# Nanobody variants against a C-type lysozyme inhibitor domain-containing protein

The target was a C-type lysozyme inhibitor domain-containing protein from Enterobacterales.

Target sequence: MKQLFTVALVLLAGSASAATEGINFKYQKHYTCSWLFTSPPSQAPDLYTAVNPNSGAMTLQRPGAQVYYAKKVTEDIWEEINPTPGQDAEDIRVRSDGVLDTYQGNTKISECIEVE

Starting nanobody, numbered sequentially: EVQLLESGGGLVQPGGSLRLSCAASGFRLRYYVMSWVRQAPGKGPEWVSGIPGGSGRTYYARSVKGRFTISRDNSKNTLYLQMNSLRAEDTAVYYCARAAPGYYDSGNLNNYDYRGQGTLVTVSS

In silico complex, binder last:
């Protein structure tokens, strides 16, 4: 689980904001997400992503957390680059229908669907 | 503006069935974890069932598992609760609710930012 806390987001919250307030990069895709390991099921913060076409790295962020990055390791799998100390790396698995599954180790932690 | 409107409640005998509906407007159900929560007279709210966005997974409180089925029709933007084998203890006002986003480690799970006015289900012996 990402423990990139909301501290910076709380300190930087503005009053006049676009739908992307708290996102520190120019994203290409926006997802709504569900935490899959909770009971009752719960809503996760949205996920925003972009892929750099030159490097192929993905930039990712949820509002209230720090930006992080992943490298593509297979057609469908991205691995987090330089994961946060004290946390397992977060893997991103892209399904053929465009849904993103996020994992820490073997545990699926969220499922994200793209906002059209 | 976000609105949720429950319907389908009524009086039913024990062992009977009802189907509740929740029409949503102002947002698309497919993007949100949606839940049914009930409140019996003089008691606090009790989570009944939930359905995350995007997946076909469904979740149930132990007291209703095997008897109730939650479903969602994204083309109609409507959430359903099929209630079978109803018991007197199922008597309550039933609300549909939209889960508010929260980080797992913040302790803010099980918060809802919107619910409807509710629909009354009475199971009389």
């Amino acid at each position: 689980m990402k423990q990139l806390f909301t501290v910076a987001l709380v300190l930087l919250a503005g009053s006049a904001s676009a739908a992307t307030e708290g996102i520190n990069f120019k994203y290409q895709k926006h997802y709504t997400c569900s935490w899959l390991f909770t009971s009752p099921p719960s809503q996760a913060p949205d996920l925003y992503t972009a892929v750099n076409p030159n490097s192929g790295a993905m930039t990712l962020q949820r509002p209230g957390a720090q930006v992080y990055y992943a490298k593509k390791v297979t057609e469908d799998i991205w691995e987090e680059i330089n994961p946060t100390p004290g946390q397992d790396a977060e893997d991103i698995r892209v399904r053929s229908d465009g849904v993103l599954d996020t994992y820490q180790g073997n545990t699926k932690i969220s499922e994200c669907i793209e906002v059209e | 503006e976000v609105q949720l409107l429950e319907s389908g409640g009524g009086l039913v005998q024990p062992g009977g069935s009802l189907r509740l509906s929740c029409a949503a407007s102002g947002f698309r159900l497919r993007y949100y974890v949606m839940s049914w929560v009930r409140q019996a007279p003089g008691k606090g709210p009790e989570w009944v069932s939930g359905i995350p966005g995007g997946s076909g997974r469904t979740y149930y409180a132990r007291s209703v598992k095997g008897r109730f089925t939650i479903s969602r029709d994204n083309s109609k933007n409507t959430l359903y609760l099929q209630m079978n084998s109803l018991r007197a203890e199922d008597t309550a006002v039933y609300y549909c609710a939209r889960a508010a986003p929260g980080y797992y480690d913040s302790g803010n799970l099980n918060n809802y930012d919107y619910r409807g006015q509710g629909t009354l289900v009475t199971v009389s012996s």

All structures and outcomes described here were predicted by a model, and none was measured.

## 1. G53Y and G102F

With G53Y in CDR2 and G102F in CDR3, the model rated binding far less likely than for the starting baseline. Both glycines had made backbone hydrogen bonds, G53 to target S34 and G102 to target W35 and Q43. Such close approaches may leave little room for rings, although the variant could not be placed reliably.

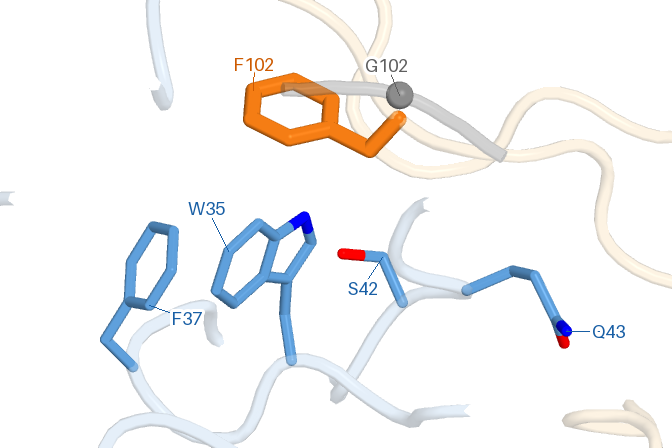
G102F near target W35 and Q43, with the old side chain gray, the new one orange and target residues blue. The close-ups each come from a single predicted structure, whose polar contacts are dashed; a bond that most other predictions lack is treated as absent in the text.

## 2. G54A and A100P

Pairing G54A in CDR2 with A100P in CDR3 made predicted binding much less likely. G54 had only grazed target E111 and I113, and A100 target Q43, so the contacts explained little. No trustworthy pose emerged; either edit may have restricted its loop's backbone unfavorably.

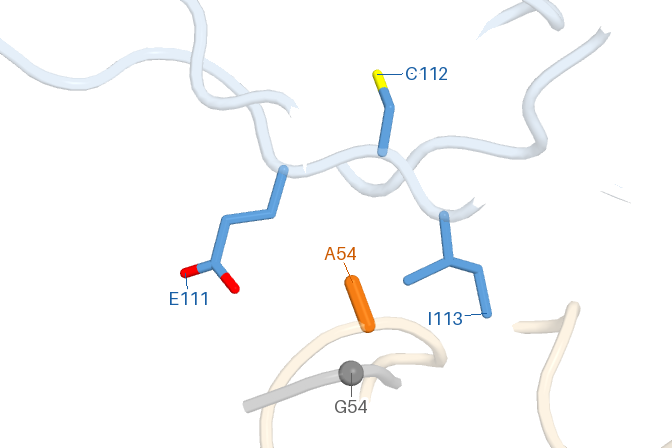
G54A beside target E111, C112 and I113.

## 3. Y103N and Y104N

The CDR3 edits Y103N and Y104N left the design far less likely to bind, by the model. Y103 had rested on target P45 and hydrogen-bonded to the P63 backbone, while Y104 lay against target M1, F37 and T38. The new pose was uncertain, but short, polar asparagines probably could not cover these largely nonpolar surfaces.

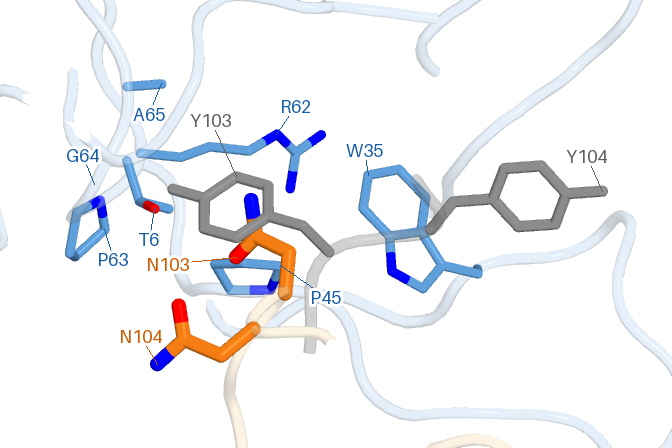
Y103N and Y104N laid onto the earlier pose, near target W35, P45 and P63.

## 4. Y59W and Y104E

Modelled binding became much less likely with Y59W in CDR2 and Y104E in CDR3. Y59 had sat against target P41, and Y104 against the patch around target F37. Without a dependable pose, crowding by tryptophan and a carboxylate in nonpolar surroundings both remained plausible causes.

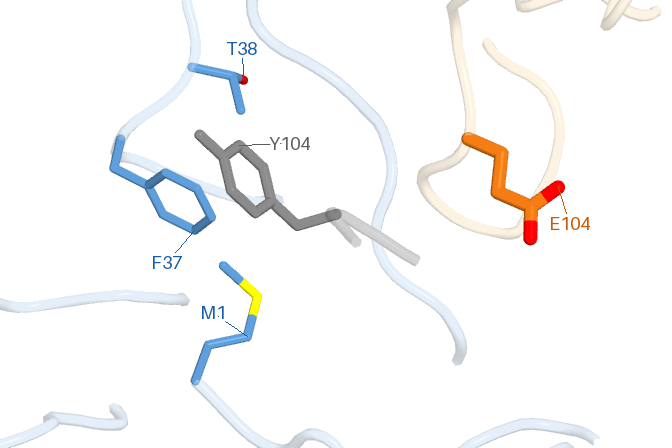
Y104E superimposed on the earlier pose, with target M1, F37 and T38.

## 5. N108D and L109G

The CDR3 edits N108D and L109G made the design far more likely to bind, by the model, and it became the baseline. L109 had leaned on target T38 and S42, whereas G109 formed a backbone-to-backbone hydrogen bond with target S39, as did binder G107. D108 brushed target S39 and P40, where N108 had made no lasting contact, and binder R30 loosened from target I113. Removing the leucine probably let the loop's backbone approach S39.

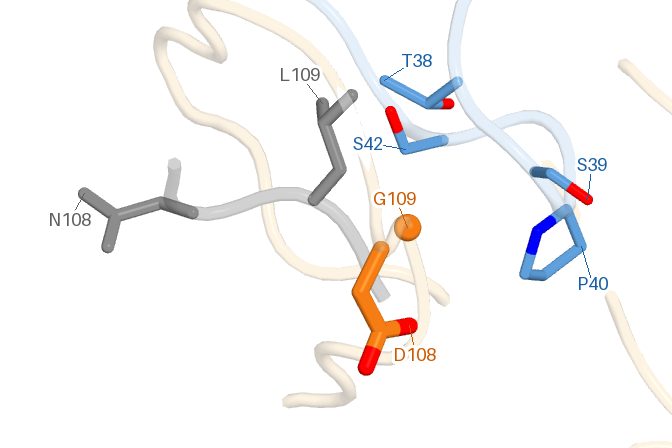
L109G and N108D by target T38, S39, P40 and S42, with the old binder laid onto the new pose.

## 6. R57K and G109L

Combining R57K in CDR2 with the reversal G109L made binding far less likely in the model. R57 had been near the like charge of target K108, and K57 had no stable contact. The pose shifted, L109 settled on target S42, and both backbone bonds to target S39 disappeared. This fitted a need for glycine at 109, though the edits were not separated.

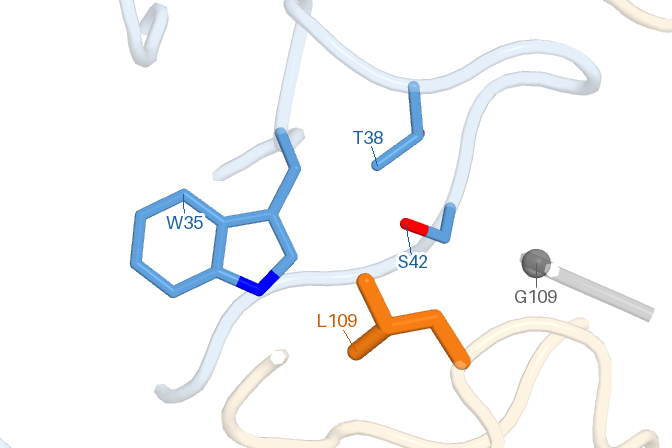
G109L near target W35, T38 and S42, with the old binder overlaid on the new pose.

## 7. R30I and Y31W

In CDR1, R30I and Y31W sharply lowered the predicted likelihood of binding. R30 had been marginal, but Y31 had covered target T32, I113 and V115, bonding through its backbone to target T32 and Q43 and through its hydroxyl to the target E116 backbone. Tryptophan lacks that hydroxyl, a possible cause that the unresolved pose could not confirm.

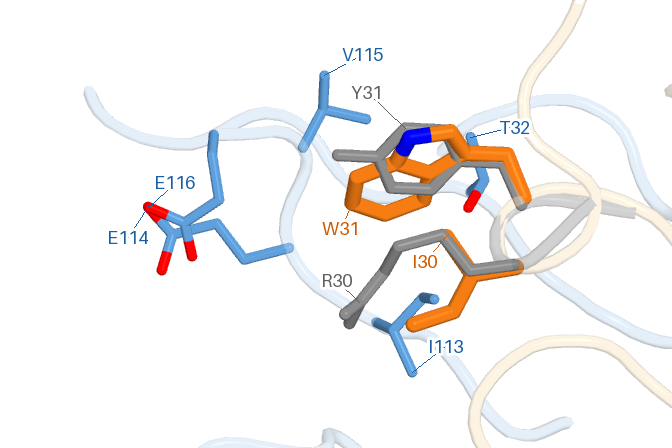
Y31W and R30I laid onto the earlier pose, beside target T32, I113, V115 and E116.

## 8. G53D and Y103H

The model judged a design with G53D and Y103H much less likely to bind. It found no convincing pose. Aspartate may have crowded the backbone contact with target S34, or histidine may have fallen short of target P45, R62 and P63, which Y103 reached in the baseline.

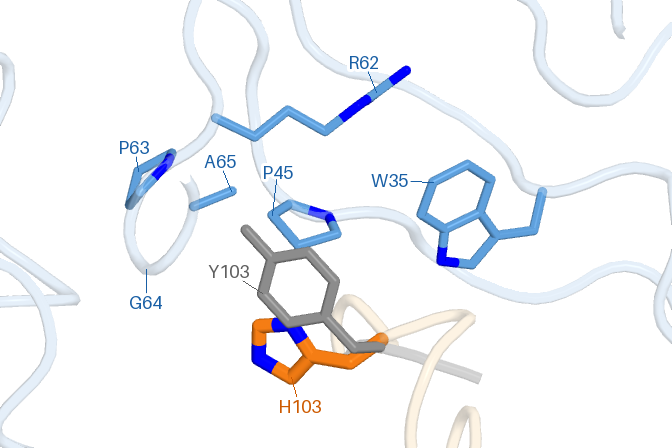
Y103H superimposed on the earlier pose, among target P45, R62 and P63.

## 9. Y103V and G109A

After Y103V and G109A, predicted binding was far less likely. In a shifted pose, V103 merely skimmed target L9 and L11, A109 lacked the bond to target S39, and binder G102 lost its bond to target W35. Even a methyl may be too much at 109, although losing the tyrosine could also explain the result.

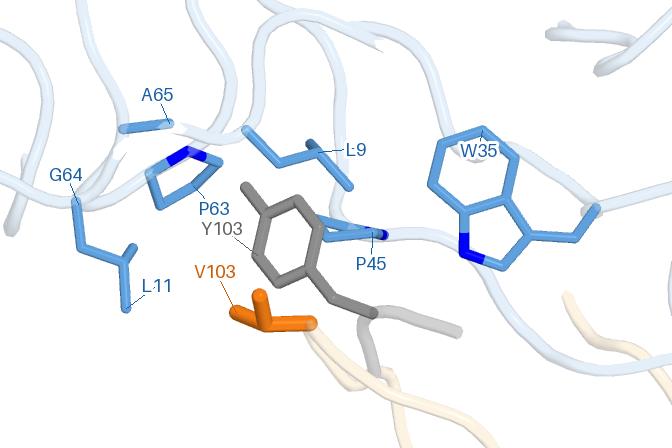
Y103V with target L9, L11, P45 and P63.

## 10. A99Y and Y104F

Together, A99Y and Y104F in CDR3 greatly reduced the modelled chance of binding. A99 had fitted against target S42 and Q43, and the baseline's Y104 against target W35, F37, T38 and S42. The variant's placement was unreliable; added bulk at 99 or the missing hydroxyl at 104 could have been responsible.

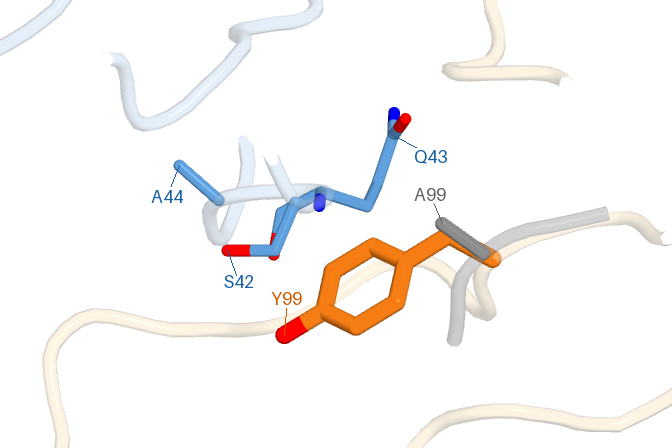
A99Y laid onto the earlier pose, next to target S42, Q43 and A44.

## 11. Y31I and Y103F

A design carrying Y31I and Y103F was far less likely to bind, according to the model. Each edit removed a hydroxyl that had bonded to the target backbone, at E116 and P63 respectively. No pose was well defined, but the result suggested that hydrophobic bulk alone was insufficient at one or both sites.

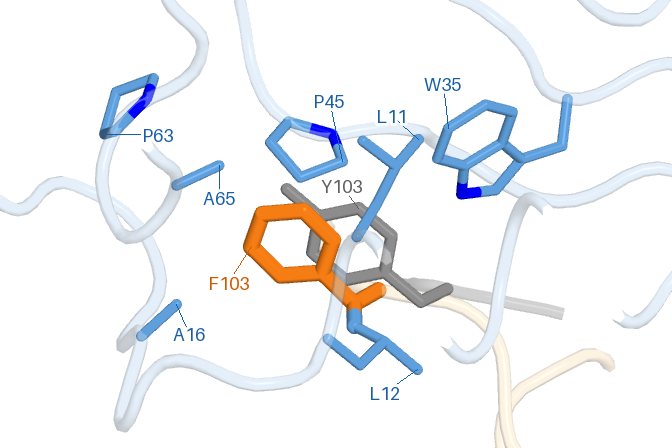
Y103F with target W35, P45, P63 and A65.

## 12. G102Q and G109T

With G102Q and G109T, binding was predicted to be much less likely. Q102 kept the backbone bonds to target W35 and Q43, but the pose moved, and neither T109 nor binder G107 held target S39. As with leucine and alanine, this pointed toward the side chain at 109, without clearing G102Q.

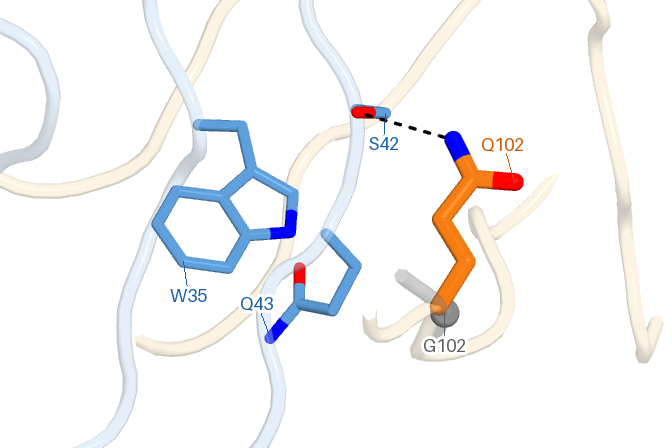
G102Q beside target W35, S42 and Q43.

## 13. Y59F and Y104R

The computed likelihood of binding fell steeply with Y59F and Y104R. F59 preserved the contact with target P41. R104 still lay on target W35 and F37 and bonded to target Q104, but gave up T38 and S42. The shifted pose also lost both bonds to target S39, which probably outweighed the new one.

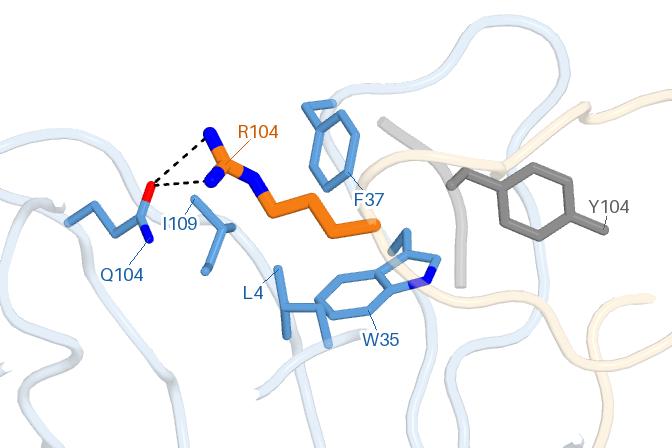
Y104R near target W35, F37 and Q104, with the old binder laid onto the new pose.

## 14. A99L and G107D

Introducing A99L and G107D in CDR3 made modelled binding far less likely. No reliable complex was obtained. Leucine, like tyrosine, may have been too large beside target S42 and Q43, or aspartate may have disturbed the backbone geometry that let G107 reach target S39.

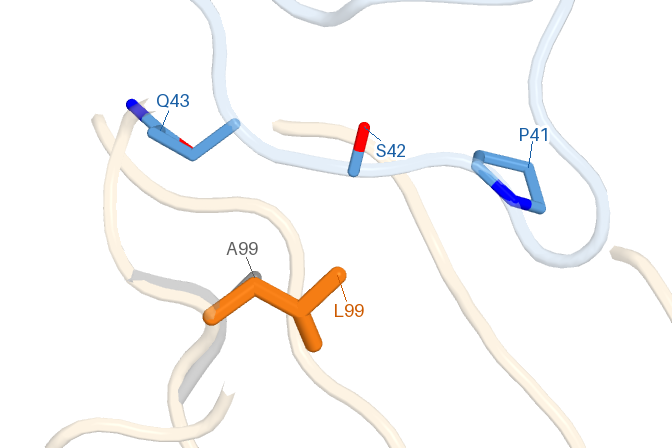
A99L superimposed on the earlier pose, by target P41, S42 and Q43.

## 15. R30L and Y104F

R30L with Y104F gave a design the model considered much less likely to bind. Its pose was uncertain, and the old contacts offered little explanation: R30 had scarcely reached target I113, and phenylalanine retains the ring that lay on target W35 and F37. Both designs containing Y104F fared poorly, hinting at a role for the hydroxyl, but neither isolated it.

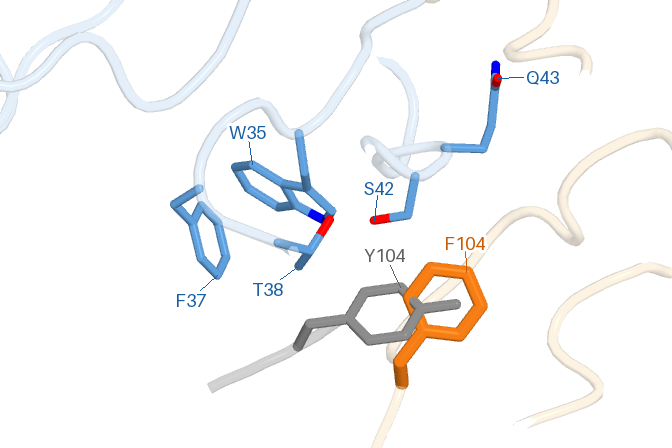
Y104F laid onto the earlier pose, against target W35, F37, T38 and S42.

## 16. Y32W and D105G

By the model, Y32W in CDR1 and D105G in CDR3 made binding far less likely. W32 kept the contact with target Q43, and G105 lost only a glancing one with target F37. However, binder Y104 left target W35 and S42, and binder G107 released target S39, suggesting that D105 may have helped shape CDR3.

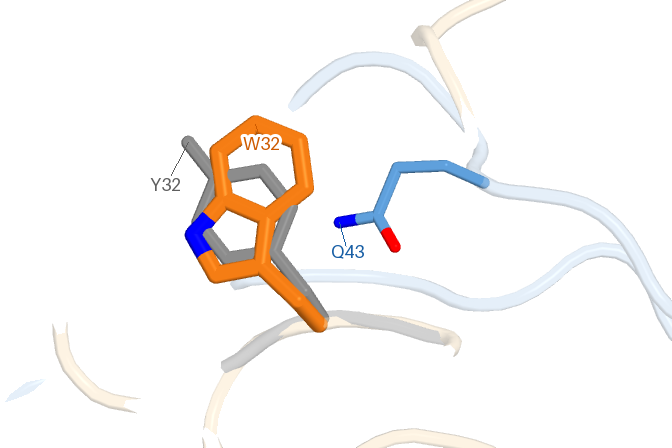
Y32W beside target Q43, with the old binder overlaid on the new pose.

## 17. P52I and N110Y

With P52I in CDR2 and N110Y in CDR3, the model rated binding more likely, and both edits were kept. P52 had contacted target P41, whereas I52 also reached S34 and L36. Y110 lay on target P40, as N110 had. Binder S55 gained a backbone bond to target E111, and binder Y103 added contact with target A65. Broader nonpolar packing probably helped, though neither edit was tested alone.

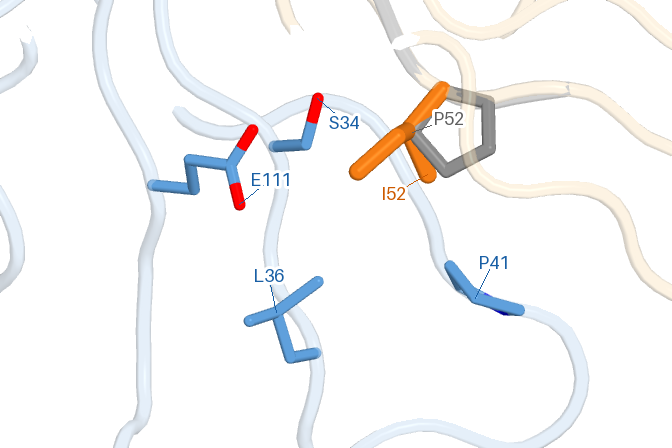
P52I among target S34, L36, P41 and E111, with the old binder laid onto the new pose.

## The final design

The best design carried P52I, N108D, L109G and N110Y, and was predicted to be far more likely to bind than the start.

Final sequence: EVQLLESGGGLVQPGGSLRLSCAASGFRLRYYVMSWVRQAPGKGPEWVSGIIGGSGRTYYARSVKGRFTISRDNSKNTLYLQMNSLRAEDTAVYYCARAAPGYYDSGDGYNYDYRGQGTLVTVSS

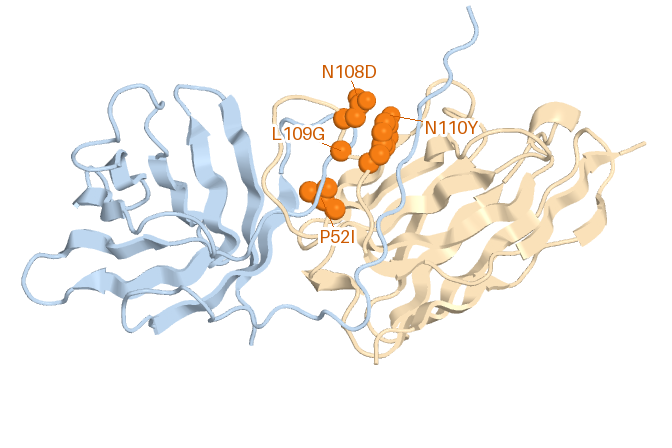
The final complex, with the target pale blue, the binder pale orange and side chains that differ from the start as orange spheres.

## What this target wants from a binder

The predictions favor close backbone contact: binder G107 and G109 with target S39, binder G53 with target S34, and binder G102 with target W35 and Q43. They also favor tyrosines at binder 31, 103 and 104, whose rings cover the target around I113, P45 and F37 respectively, with the first two hydroxyls bonding to its backbone. Around target P40 and P41, the preferred side chains are nonpolar or aromatic: binder I52, Y59, Y110 and framework W47.

Because edits came in pairs, preferences at single positions remain inferences. Within that limit, the predictions argue against any side chain at binder 109, added bulk at 53, 99, 102 or 107, and replacing the tyrosines at 31, 103 and 104, even with other aromatics.